Helical minibinder design against a Niabella GIY-YIG nuclease family protein

The site on this GIY-YIG nuclease family protein from Niabella posed a mixed chemical problem: a binder had to cover phenylalanines and isoleucines on a largely helical surface while accommodating the lysines, arginines and glutamines around them. All structures and binding outcomes described here were computed predictions, not measurements.

Target sequence: MMHYVYILFSQVTQRYYVGESAFPENRLAEHNTAKYAAASTRVAGDWVIRKLIQCKSRADALKIERYIKSMKSRKFIEQLINDPVFFANFKIIVKQRFDIEISG

Starting binder, 72 residues: ESEEEAIEKIIAYGEEMVKNPTISADEFQLMFMSMLEKAGLSDEGKKILKAILSFLKIVLKMKKEDDDDEVQ

This is the structural model for those sequences.
Amino acid sequence: MMHYVYILFSQVTQRYYVGESAFPENRLAEHNTAKYAAASTRVAGDWVIRKLIQCKSRADALKIERYIKSMKSRKFIEQLINDPVFFANFKIIVKQRFDIEISG
Amino acid sequence: ESEEEAIEKIIAYGEEMVKNPTISADEFQLMFMSMLEKAGLSDEGKKILKAILSFLKIVLKMKKEDDDDEVQ
């Protein structure tokens, strides 16, 4: 079953959020509804998806999510979203490091 | 050691260097290319590592110049 790493952005808070789900659109709706929102996303209701990274499993998505978060860099997130060459090279390193294939 | 193990070691070293960078992007590139050439890799192995060098060099520049805002 396909699983996704998703990157959300809130214009109001100017923050990014990285998560994973088999159903990213349903998860987006939960983030925008205060009673279902995680603590880190409860501060905004205007989240939009900026990037979907398709993985083959939840285990793969969790590894990709952790790798992205470990960078602790807003510019890294923005490059993943906006630069196709950067994303292509990201795909190469995750394949080499984790034997994970991704697309997006 | 196998080519795969050599590639993994070079990648791991490069990742460590970019997490808390102490050298310039140009110094990083020279060091990485030296490790790549000394490893005696196939043309395909070199192609893989050059793509990873391009990626890690960009990450290093970001870490030296960037806000460290974490995404939740």

The binder met the site with helix 1 and helix 3. Each variant was built on and compared with the best design so far, called the reference. All substitutions were in the binder, while residues with three-letter names are the target's unless marked otherwise.

The first variant changed glutamate 15 to valine in helix 1 and isoleucine 48 to leucine in helix 3. The glutamate had hydrogen-bonded to Tyr67 and formed a salt bridge with Arg97, and the isoleucine had touched Gln96. The variant scored below the reference and could not be placed reliably. Valine's inability to make those polar bonds may have contributed.

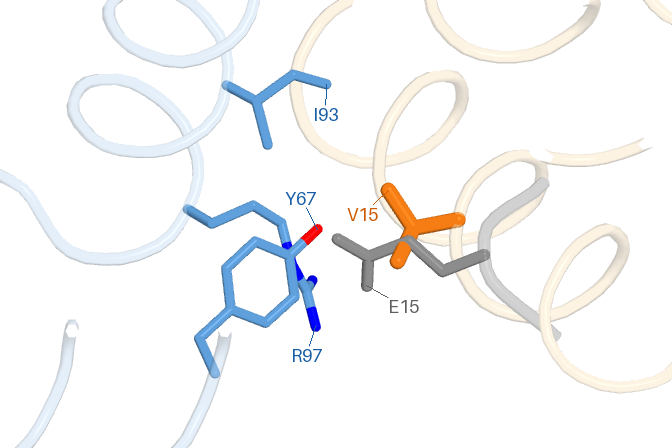
Glutamate 15 to valine near Tyr67, Ile93 and Arg97, with the old side chain gray, the new one orange and target residues blue. Only one of the repeated predictions is pictured each time, with dashes for its possible hydrogen bonds; the text goes by what most predictions agree on, which may be fewer bonds.

Isoleucine 11 to serine and methionine 62 to glutamate came next. The isoleucine had lain against Ile93, Gln96 and Arg97, the methionine against Lys75, Phe76, Gln79 and Phe86. The modelled interaction became much weaker, with no dependable pose. Polar replacements probably suited these partly hydrophobic patches badly.

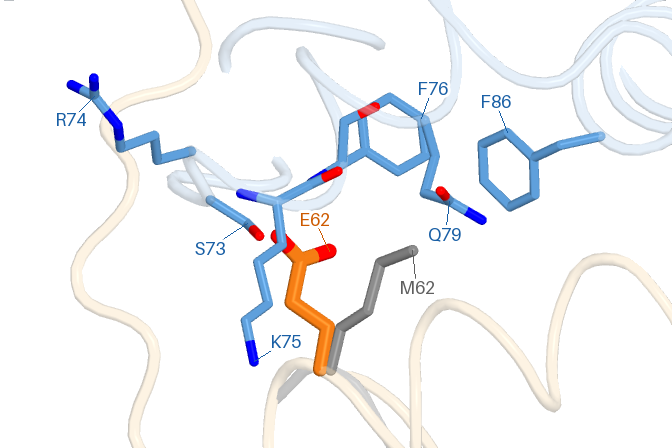
Methionine 62 to glutamate, overlaid on the earlier pose near Lys75, Phe76 and Phe86.

Alanine 51 to aspartate altered a helix 3 residue that grazed Asn89 and Ile92. This was a far better predicted binder and became the reference. The aspartate only brushed Ile93 and Gln96, which hardly explained the gain. The effect may have been indirect, since binder Glu8 now paired with Arg97 and binder Val59 reached Met71.

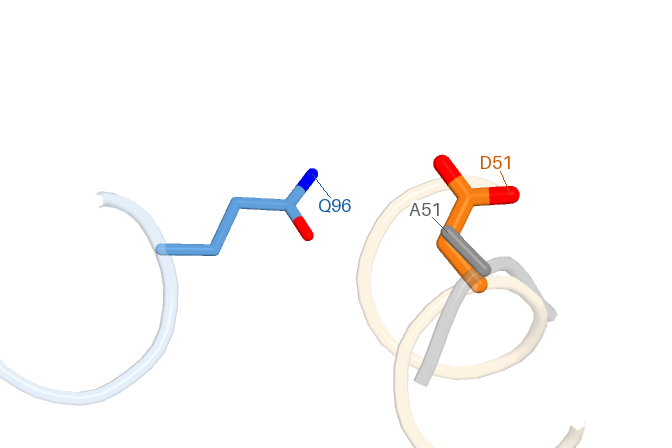
Alanine 51 to aspartate near Gln96, with the old binder overlaid on the new pose.

Methionine 62 to leucine revisited the contact with Lys75, Phe76, Gln79 and Phe86. The score was essentially unchanged, and methionine stayed. Leucine kept the same partners, suggesting that another hydrophobic side chain could serve, although binder Glu65 lost its salt bridge to Lys75.

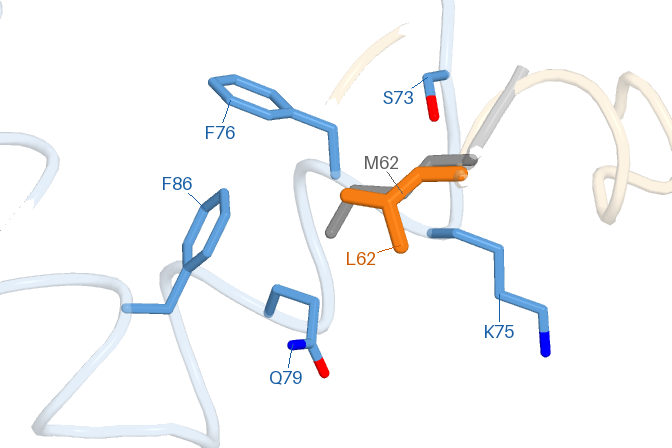
Methionine 62 to leucine beside Lys75, Phe76, Gln79 and Phe86.

Glutamate 15 to tyrosine and isoleucine 48 to glutamine replaced, respectively, the partner of Tyr67 and Arg97 and a marginal contact with Gln96. The result was far inferior by the score, and its placement was uncertain. Losing the carboxylate beside Arg97 was again a plausible cause.

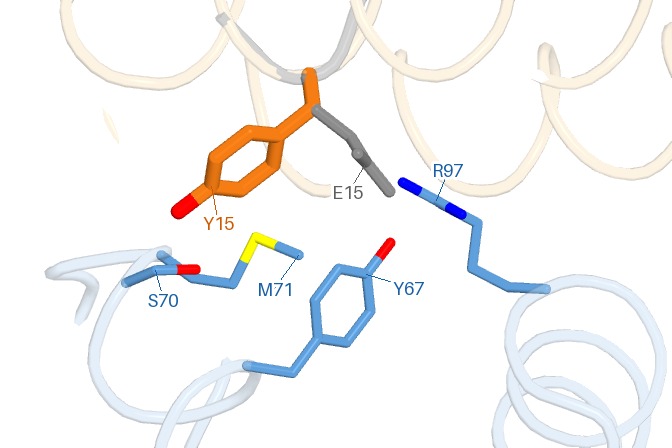
Glutamate 15 to tyrosine, overlaid on the earlier pose near Tyr67 and Arg97.

Glutamate 65 to aspartate shortened a helix 3 side chain that rested on Lys75 and paired with its charge. Predicted binding weakened greatly. Aspartate scarcely reached Lys75, and neighbouring binder Asp66 lost hydrogen bonds to Ser73 and the Arg74 backbone. With charge conserved, reach appeared to matter.

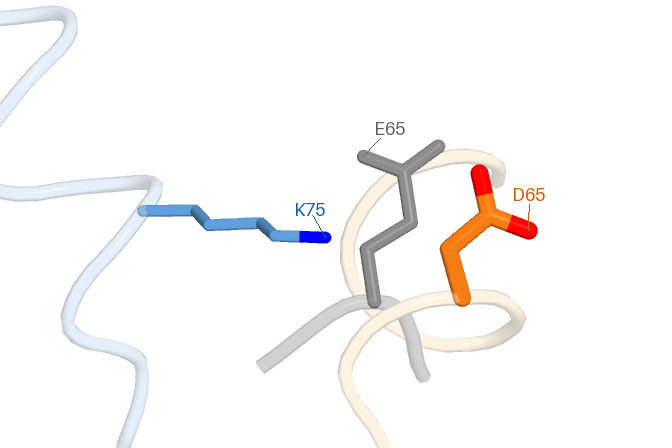
Glutamate 65 to aspartate beside Lys75.

Isoleucine 48 to glutamine was then combined with isoleucine 52 to leucine. The former position had skimmed Gln96, and the latter had pressed against Ile93 and Gln96. The pair scored below the reference. Glutamine remained marginal, and leucine retained only Ile93, so altered branching may have loosened the fit.

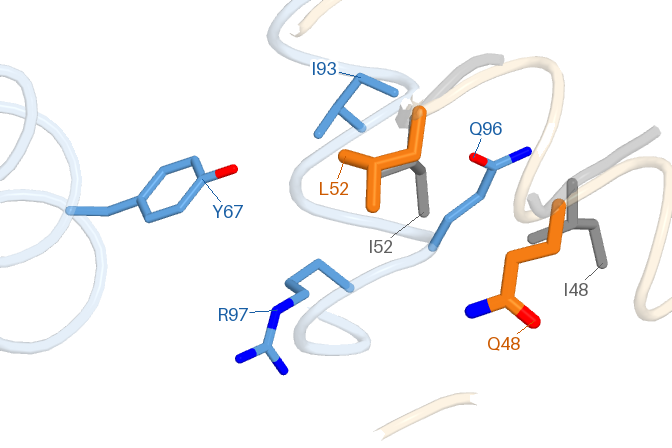
Isoleucine 52 to leucine and isoleucine 48 to glutamine near Ile93 and Gln96.

Leucine 56 to phenylalanine enlarged a helix 3 residue lightly touching Tyr67 and Met71. It gave a much poorer predicted binder. The ring met Ile93, but binder Ile52, Val59 and Asp66 lost packing against Gln96, Met71 and Arg74, respectively. The extra bulk probably disturbed the seating of the helix.

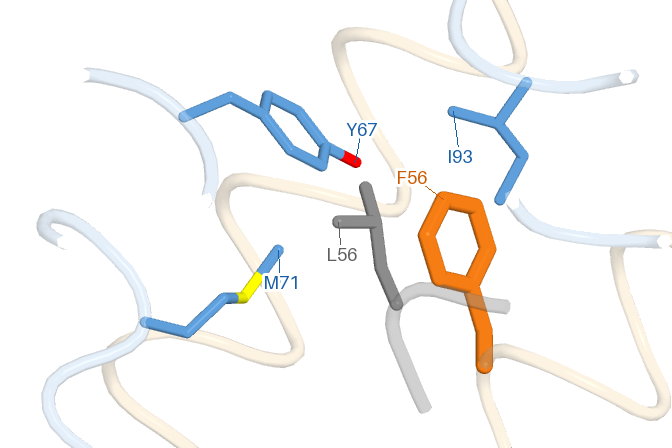
Leucine 56 to phenylalanine among Tyr67, Met71 and Ile93.

Isoleucine 11 to proline, at a contact with Arg97, accompanied isoleucine 52 to valine, at a contact with Ile93 and Gln96. The variant fell far below the reference and yielded no trustworthy arrangement. Proline may have disrupted helix 1, while valine offered less packing surface.

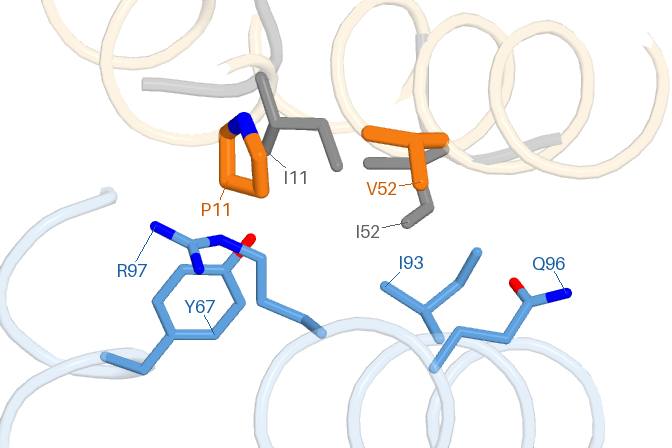
Isoleucine 52 to valine and isoleucine 11 to proline, overlaid on the earlier pose near Ile93, Gln96 and Arg97.

Glutamate 8 to lysine reversed a charge paired with Arg97, and isoleucine 58 to glutamate added one at the edge of Phe86. The modelled interaction weakened. Lysine barely met Gln96 and Arg97, while the new glutamate lay against Phe86, close to Asp83. Repulsion between like charges could have acted at either position.

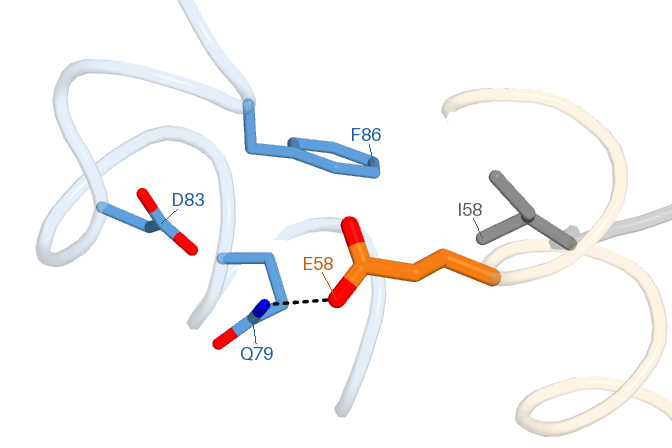
Isoleucine 58 to glutamate near Gln79, Asp83 and Phe86.

Glutamate 4 to glutamine neutralized a helix 1 residue without a consistent target contact. By the score, it was greatly inferior. Glutamine hydrogen-bonded to Gln96, including its backbone, but binder Glu8 lost Arg97, binder Val59 lost Met71 and binder Asp66 lost packing against Arg74. Those losses may have outweighed the new bonds.

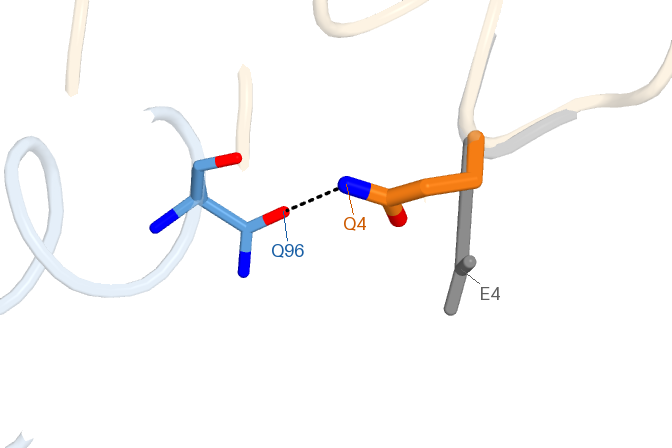
Glutamate 4 to glutamine near Gln96, with the old binder overlaid on the new pose.

Isoleucine 52 to histidine came with aspartate 66 to glutamine. The isoleucine had contacted Ile93 and Gln96, and the aspartate had hydrogen-bonded to Ser73 and the backbones of Arg74 and Lys75. This was a poorer predicted binder. Histidine kept its packing, reached Arg97 and bonded to Gln96, but glutamine merely leaned on Lys75. The lost hydrogen-bond network was a likely cost.

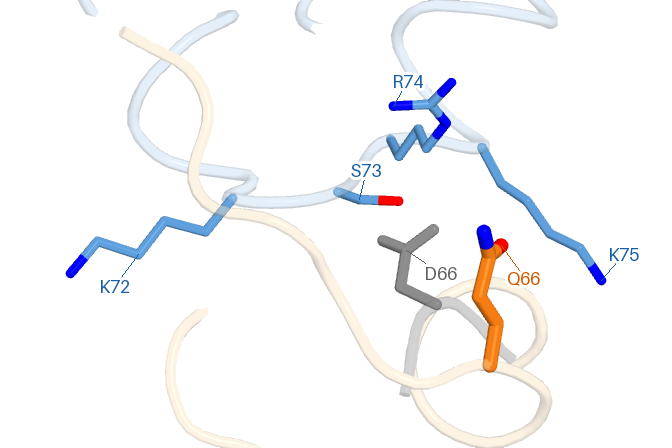
Aspartate 66 to glutamine beside Ser73, Arg74 and Lys75.

Glutamate 8 to glutamine and glutamate 15 to threonine replaced both acidic partners of Arg97, the second also bonded to Tyr67. Predicted binding became far weaker. Glutamine only grazed Gln96, while threonine touched Ile93 and hydrogen-bonded to Arg97 but missed Tyr67. A new salt bridge from binder Glu16 to Arg97 apparently could not compensate.

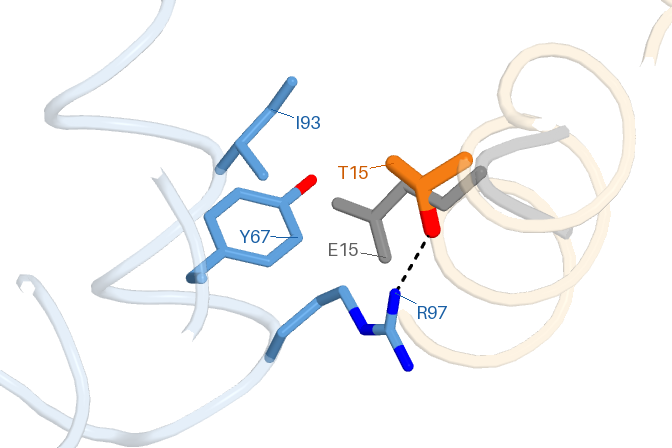
Glutamate 15 to threonine near Tyr67, Ile93 and Arg97, with the old binder overlaid on the new pose.

Glutamate 4 to glutamine returned alongside valine 59 to alanine. The glutamate had lacked a steady partner, and the valine had sat against Met71 and Phe76. The variant scored above the reference and replaced it. The pose shifted, with alanine on Phe76, glutamine bonded to Gln96, and binder Ile11 and Glu15 against Ile93, although binder Met62 left Phe76 and Phe86. Since the glutamine alone had been unfavorable, the smaller alanine probably let helix 3 accommodate the new helix 1 contacts.

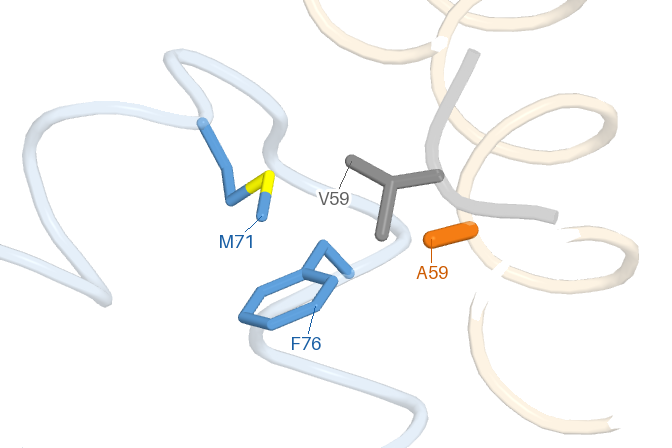
Valine 59 to alanine near Met71 and Phe76.

Alanine 12 to leucine, at a helix 1 position without a regular contact, was paired with aspartate 51 to alanine, where the aspartate now touched Ile92. The modelled interaction grew stronger, and both were carried forward. Leucine lay along Arg97 and alanine kept Ile92. Added packing, removal of a charge beside a hydrophobic residue, or both could have helped.

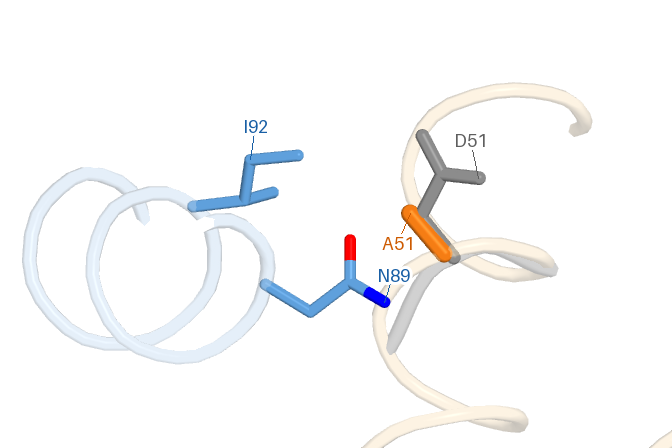
Aspartate 51 to alanine near Asn89 and Ile92.

Glutamate 8 to leucine was tested with leucine 56 to phenylalanine. In this reference, position 8 had no stable partner and position 56 rested on Ile93. The variant scored lower. The new leucine reached Arg97 and the ring kept Ile93, but binder Glu15, Lys19 and Ile52 lost Ile93, Ser70 and Ile92, respectively. Crowding by phenylalanine was again possible.

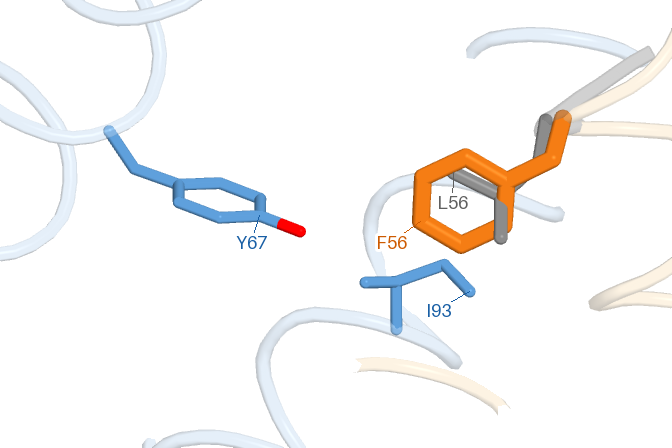
Leucine 56 to phenylalanine beside Tyr67 and Ile93.

The best design overall carried glutamate 4 to glutamine, alanine 12 to leucine and valine 59 to alanine, with position 51 back at alanine. It scored far above the start and had a confidently predicted interface.

Final sequence: ESEQEAIEKIILYGEEMVKNPTISADEFQLMFMSMLEKAGLSDEGKKILKAILSFLKIALKMKKEDDDDEVQ

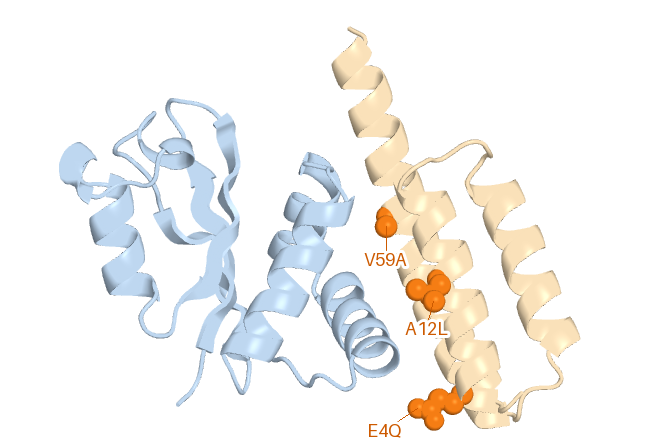
The final complex, with the target pale blue, the binder pale orange and side chains differing from the start as orange spheres.

The predictions favored a hydrophobic binder face with polar anchors on either side. Binder Phe55, never varied, lay among Phe76, Phe86, Phe90 and Ile93, while binder Ile11, Ile52 and Leu56 gathered around Ile93. Methionine and leucine served about equally at position 62. Alanine at 59 was favored together with glutamine at 4, and leucine at 12 together with alanine at 51, although aspartate at 51 had helped greatly in an earlier setting.

For the anchors, the predictions favored glutamate at 15 facing Tyr67 and Arg97, glutamate at 65 to reach Lys75, and aspartate at 66 for Ser73 and the adjoining backbone. They disfavored phenylalanine at 56, a shorter acid at 65 and glutamine at 4 on its own. On the less certain evidence of paired substitutions, they also argued against removing the acids at 15 or 66, replacing the isoleucines at 11 or 52, and placing negative charge at 58 or 62.